# Fitting a helical minibinder to a bacterial glyoxalase-family protein

How does a helix grip a surface where oily and polar groups lie side by side? Covering methionines and aromatic rings frees them from water, but covering a charge or a hydroxyl can be costly unless it finds a new partner. That is the problem posed by the strands and loops of our target, a bacterial glyoxalase/fosfomycin resistance/dioxygenase domain-containing protein.

Target sequence: MLGVKPYIAFKGNCAEAINFYKDKLGAEVLFSQTYGESPMAGKGPDDKIMHTSIKIGDSVVMACDNVFEDQNPTTVGNNISLAIGGDDAASAETMFNDLSDGGTVTMPMQETFWAERFGMLTDRFGINWMFNIDKPHDEQKTASA

Starting binder, 78 residues: SSEEMEEYAEPMKKLYEQIERLAKRVEELEKSGEDPEKLRKLKERLEHMKEMFAGTLARLMKKFGSSEFLDALERAMQ

Predicted structure:
Amino acid sequence: MLGVKPYIAFKGNCAEAINFYKDKLGAEVLFSQTYGESPMAGKGPDDKIMHTSIKIGDSVVMACDNVFEDQNPTTVGNNISLAIGGDDAASAETMFNDLSDGGTVTMPMQETFWAERFGMLTDRFGINWMFNIDKPHDEQKTASA
Amino acid sequence: SSEEMEEYAEPMKKLYEQIERLAKRVEELEKSGEDPEKLRKLKERLEHMKEMFAGTLARLMKKFGSSEFLDALERAMQ
Repeated sequence: MLGVKPYIAFKGNCAEAINFYKDKLGAEVLFSQTYGESPMAGKGPDDKIMHTSIKIGDSVVMACDNVFEDQNPTTVGNNISLAIGGDDAASAETMFNDLSDGGTVTMPMQETFWAERFGMLTDRFGINWMFNIDKPHDEQKTASA
Repeated sequence: SSEEMEEYAEPMKKLYEQIERLAKRVEELEKSGEDPEKLRKLKERLEHMKEMFAGTLARLMKKFGSSEFLDALERAMQ
């Protein structure tokens, strides 16, 4: 079966970002190796992340420190967002507030006609997040009844 | 530079060799049927290491040029 995983390149602060996501999103580290723990040991930035995989809910996100960017630097864009979905609005509210620390709220967390909670932010590492939390099943009934 | 490319190609070769050794270990454990839990864990580690190789290769190819770095790696593998 084919699948897709985001692969996020950081400019040297990957470990800080992963610790932040462990603390704020309950991310679980599935794998992590620094350049110093690899055959590249002693050839440069031994303490930087060569590769890591983390689990957030049922999804896996890969990340690294890109330390090879002399001529093609990593740039932070606005054209990709990671969407957090589910039905636990209370947990999502807490996560949204925590994740926004040091970042920018681009749409405040709020109820909409399609979602119990919807919000958007860019976190302190430049990652764009969208929270889109389902309404409870019983609330999908016609209110006019 | 060509010398710099070869300095990174050698560790990439070594990483590939680690992956190949782990792949053989996984295959042996699959055939034996021993210890299904260890097999599951080794398969997971193998997958992570393959992803690490591919990601690091992609970064080096962006730094040096794709055909240039692949040529250096191919020379190291000979």

Every structure and outcome here comes from computation, and no affinity has been measured. Each trial alters the working design, the best one so far, and is compared with it.

## 1. M52A

What happens when M52A shortens a side chain on the binder's second helix? The complex is predicted to be destabilized. Met52 lies against the target's Phe31, Gln33, Met50 and His51, whereas alanine reaches only His51. Small gains nearby apparently cannot replace a long, flexible side chain that fills this space.

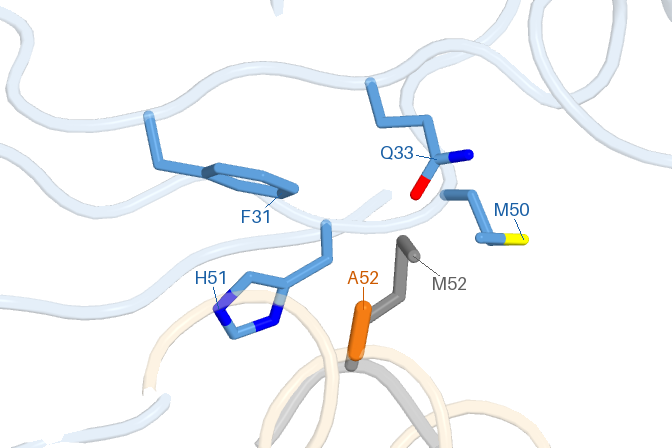
M52A beside target Phe31, Gln33, Met50 and His51, with the old side chain gray, the new one orange and target residues blue. Here and below, any dashes link polar atoms that lie close in one sampled model; only those that persist from model to model count as bonds in the text.

## 2. L60Q

Can the second helix take a polar amide, through L60Q? The substitution is expected to hurt. Both side chains touch target Phe68, but glutamine is probably a poorer partner for the nonpolar ring. Binder Thr56 also loses contact with target Met50.

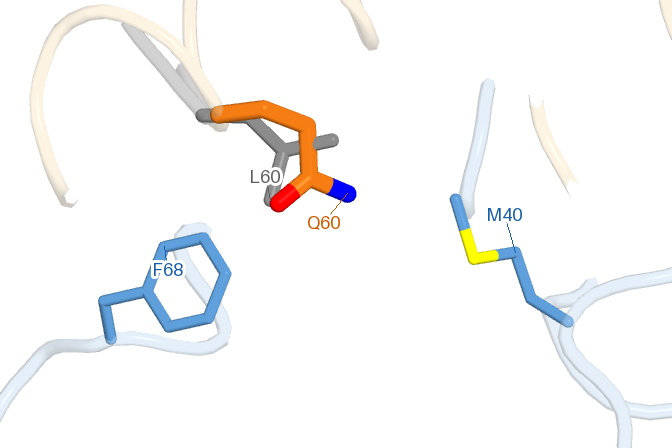
L60Q with target Met40 and Phe68.

## 3. P11A/K63A

What about an alanine in each helix, P11A/K63A? The variant is predicted to bind more tightly and becomes the working design. Ala11 keeps proline's contacts with target Pro39 and Met40 but leaves Lys43. Ala63 gives up a salt bridge to target Asp70, stays against Phe68 and adds Gln71. Replacing proline may steady the first helix, though neither substitution can be credited alone.

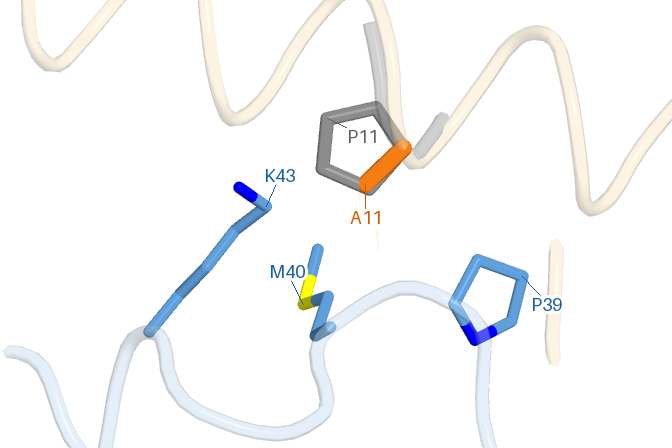
P11A with target Pro39, Met40 and Lys43.

## 4. K14E/R59L

How does the binder respond to K14E/R59L, which removes a positive charge from each helix? The predicted effect is about neutral, so the working design stays. Position 14 touches target Pro39 either way. Arg59 hydrogen-bonds to target Tyr7, Tyr35 and the Met50 backbone; leucine forfeits these bonds but rests on Cys64, Asn66 and Phe68. Nonpolar packing may make up the difference.

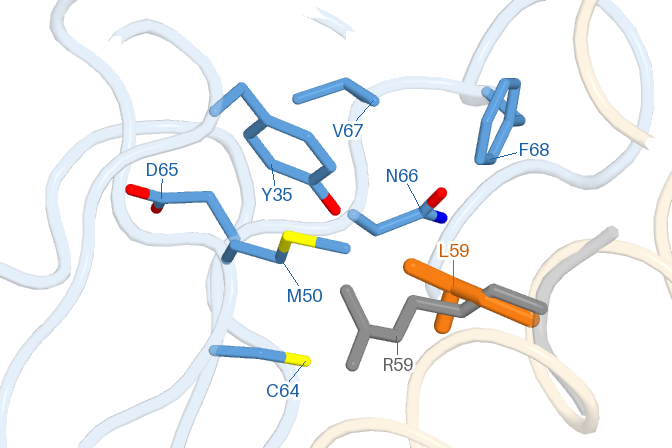
R59L among target residues including Tyr35, Met50, Cys64, Asn66 and Phe68.

## 5. H48L

What does H48L do on the second helix? It is inferior by the score. His48 touches target Phe31, and leucine adds Leu30, which looks like a good hydrophobic match. Binder Arg59 loses its bond to target Tyr35, but trial 4 tolerated that loss, so the contacts leave this result unexplained.

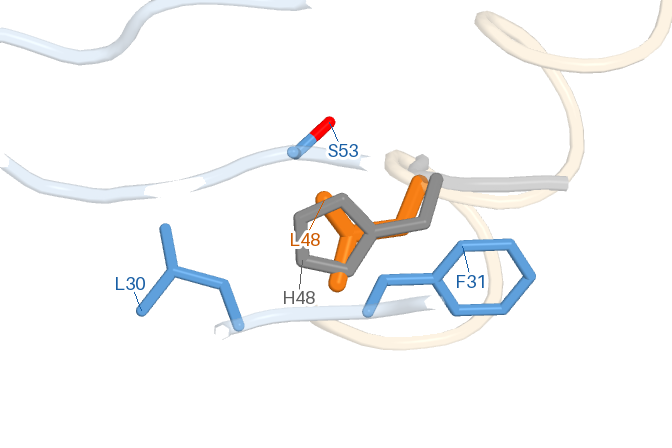
H48L with target Leu30, Phe31 and Ser53.

## 6. E7I/L15F

Suppose E7I/L15F adds hydrophobic bulk to the first helix: what follows? Weaker binding is predicted. Ile7 lies against target Lys43, which glutamate only grazed, and position 15 trades target Pro39 for Met50. Binder Met49 also loses target Phe31. The larger ring may shift how the helices sit, although isoleucine could share the blame.

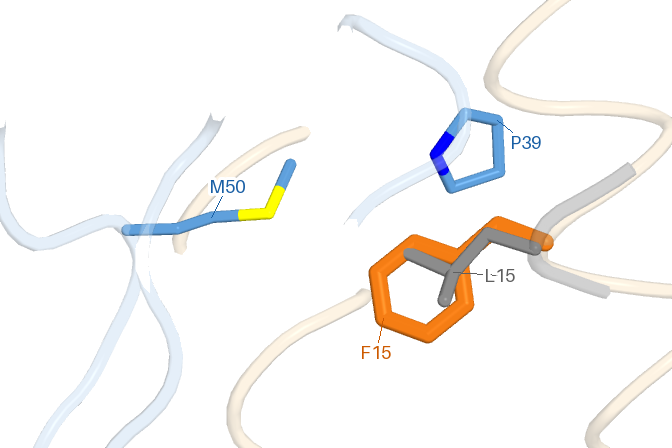
L15F with target Pro39 and Met50.

## 7. Y8F/L60K

What comes of Y8F/L60K, with one substitution in each helix? The predicted effect is strongly negative, and the binder can no longer be placed with confidence. In the working design, Tyr8 and Leu60 both cover target Met40 and Phe68, and Tyr8 hydrogen-bonds to the target's Lys43 backbone. That bond also vanishes harmlessly in trial 4, so a charge on this oily patch is the likelier culprit, though unproven.

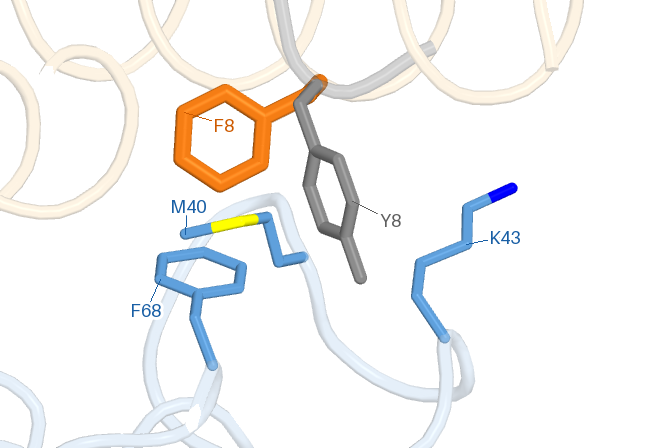
Y8F with target Met40, Lys43 and Phe68.

## 8. A11V/E51K

How does A11V/E51K, a branched residue paired with a charge reversal, fare? It is predicted to destabilize the complex. On the second helix, Glu51 forms a salt bridge with target Lys5, and lysine puts a like charge there instead. Val11 adds contact with target Lys43, while binder Leu15 loses Pro39. Repulsion is plausible, but valine's poorer fit to a helix may also count.

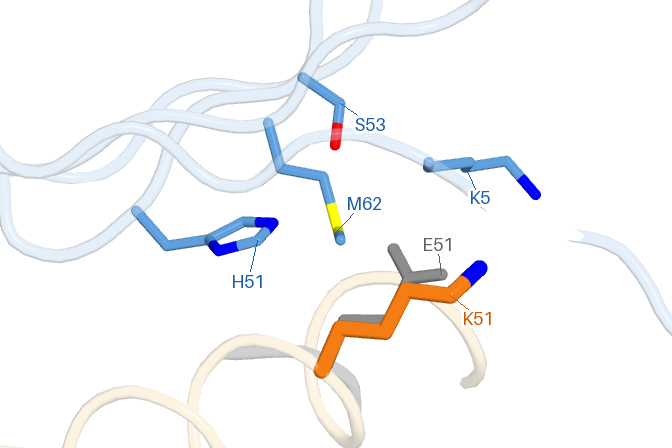
E51K with target Lys5, His51, Ser53 and Met62.

## 9. M12A/H48L

And if H48L is combined with a first-helix substitution, as M12A/H48L? The pair is expected to hurt. Met12 rests on target Met40, which alanine scarcely reaches, and Leu48 again touches target Leu30 and Phe31. Since H48L is unfavorable alone, we cannot tell what shortening Met12 costs.

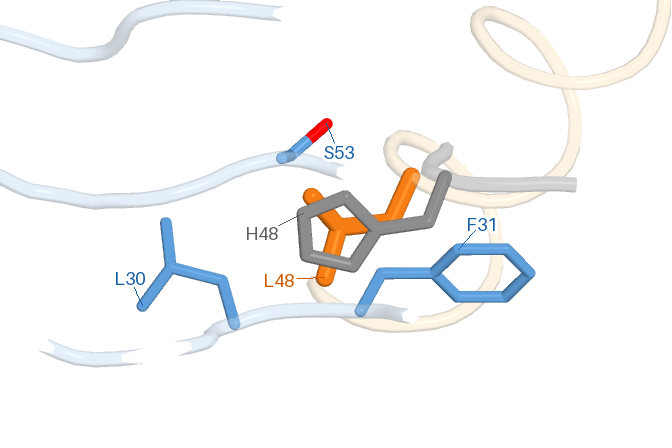
H48L, from the M12A/H48L variant, with target Leu30, Phe31 and Ser53.

## 10. K31A/E51D

What happens with K31A/E51D? Predicted binding is about the same, and neither substitution is kept. Binder position 31, on the first helix, has no lasting target contact in either form. Asp51 retains both the salt bridge to target Lys5 and the contact with Met62, suggesting that a shorter acid can do the job.

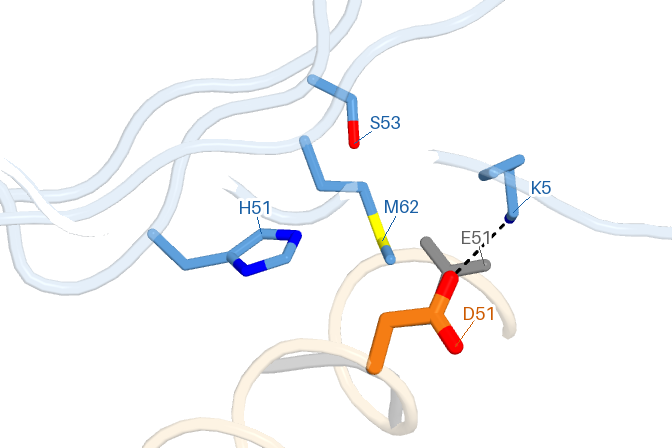
E51D with target Lys5, His51, Ser53 and Met62.

## 11. Y16A

Does Y16A, which removes a ring from the first helix, make a difference? It is expected to help, and it joins P11A/K63A in the working design. Neither tyrosine nor alanine holds a steady contact with the target, so the interface offers no explanation. Alanine favors helices, and the benefit may lie in the binder's own fold.

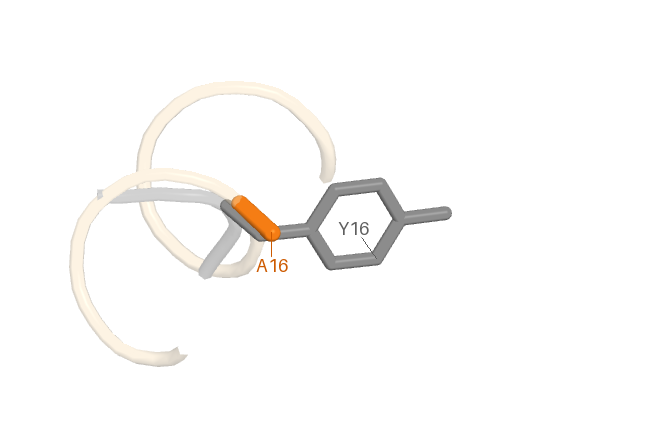
Y16A, with no target residue close enough to draw.

## 12. R45F

What does R45F bring to the second helix? The score hardly moves, and arginine stays. Arg45 only brushes target Phe31 and Gln33, while phenylalanine settles against Phe31. Aromatic rings can pair well, but this contact may be too peripheral to matter.

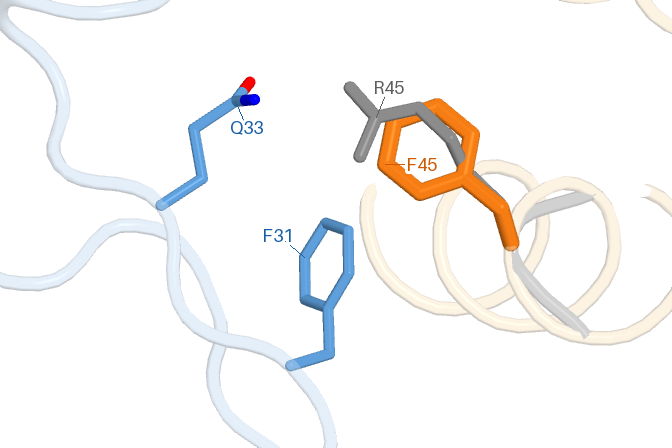
R45F with target Phe31 and Gln33.

## 13. K14T

How about K14T on the first helix? The predicted effect is negligible, and it is not adopted. Threonine touches target Pro39 just as lysine does. With glutamate also tolerated in trial 4, this position seems to need no particular charge.

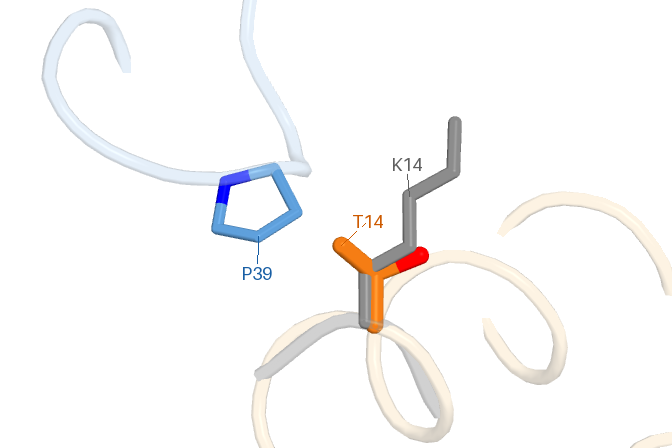
K14T with target Pro39.

## 14. E20Q

What if E20Q neutralizes an acid on the first helix? The complex is predicted to be about as stable, and the working design stands. Neither residue keeps in contact with the target, so this charge probably contributes little to the interface.

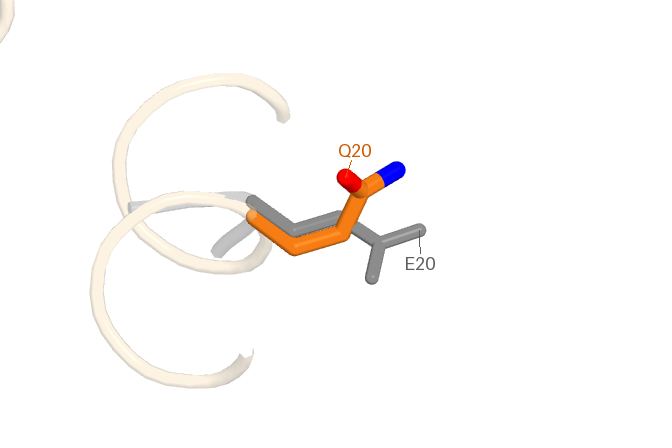
E20Q, with no target residue near enough to show.

## 15. L15I/E51L

Where does L15I/E51L lead? The variant is predicted to bind much more weakly. Ile15 keeps target Pro39 and adds Met50, while binder Thr56 loses Met50. Leu51 still touches target Met62 but cannot pair with Lys5. Losing the salt bridge is a likely cause, though isoleucine's share is unknown.

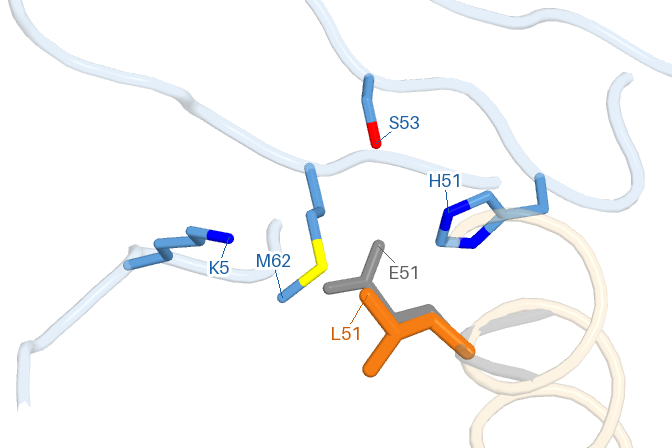
E51L with target Lys5, His51, Ser53 and Met62.

## 16. K14S/R59D

What is the effect of two shorter side chains, K14S/R59D? The result is inferior by the score. Ser14 still meets target Pro39. Asp59 hydrogen-bonds to target Tyr7 but loses arginine's contacts with Tyr35, Met50, Cys64 and Phe68. Position 14 has been tolerant, so suspicion falls on aspartate, which lacks the packing that both arginine and leucine provide.

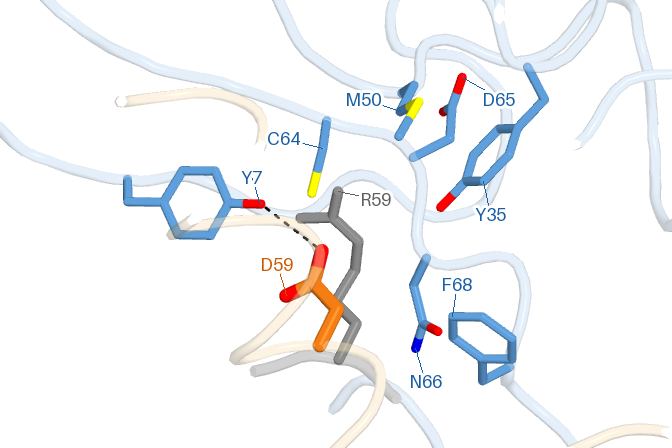
R59D among target residues including Tyr7, Tyr35, Met50, Cys64 and Phe68.

## 17. H48S/E51Q

How do two uncharged polar residues, H48S/E51Q, fare on the second helix? They are expected to hurt badly. His48 now touches target Leu30 and Phe31, and serine keeps only Phe31. Gln51 has nearly glutamate's shape and stays on target Met62, yet the salt bridge to Lys5 is gone. This again points to the charge, although serine may add to the loss.

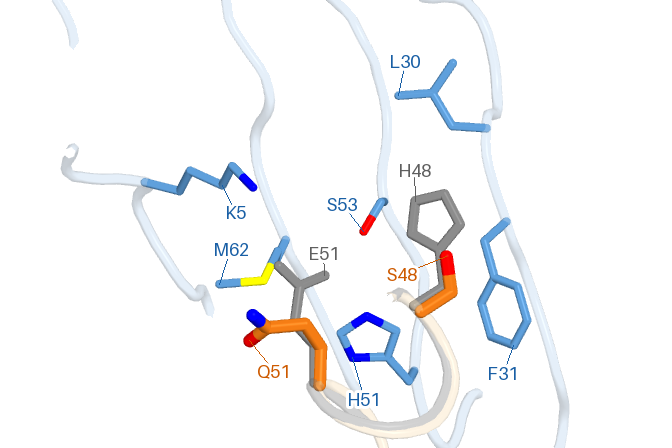
H48S/E51Q with target residues including Lys5, Leu30, Phe31 and Met62.

## 18. Y8E/K62R

What does Y8E/K62R do, with one change per helix? The predicted effect is negative. Tyr8 spans target Met40, Lys43 and Phe68, but glutamate reaches only Phe68. Position 62 skims target Asn72 as either lysine or arginine, so the lost ring is the more probable cause.

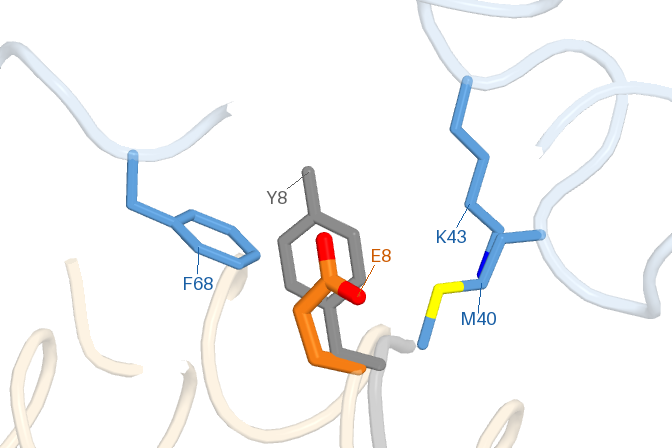
Y8E with target Met40, Lys43 and Phe68.

## What this target wants

The best design overall carries P11A/Y16A/K63A. It is far superior to the start by the score, and its interface is modelled with confidence.

Final sequence: SSEEMEEYAEAMKKLAEQIERLAKRVEELEKSGEDPEKLRKLKERLEHMKEMFAGTLARLMKAFGSSEFLDALERAMQ

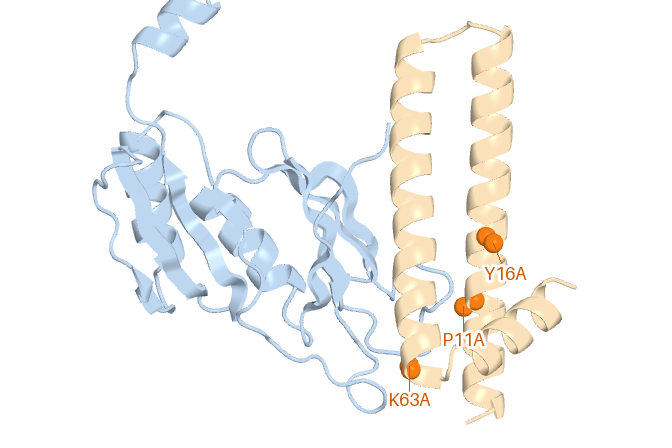
The final complex, with the target pale blue, the binder pale orange and side chains that differ from the start as orange spheres.

The predictions favor a long hydrophobic side chain at binder position 52, against target Phe31 and Met50, and nonpolar cover for target Met40 and Phe68 from binder Tyr8 and Leu60. They favor an acid at position 51, opposite target Lys5: every variant lacking one fares worse, though each carries a second substitution. Position 59 appears to need a side chain that reaches target Cys64 and Phe68, whether arginine or leucine, and histidine is the best residue tried at 48.

Alanine is favored at 11 and 63 together, and at 16 away from the interface, while positions 14, 20, 31 and 45 look permissive. The predictions argue against shortening Met52, making position 60 polar, placing an acid at 8 or 59, and assuming that extra hydrophobic contact will improve the design.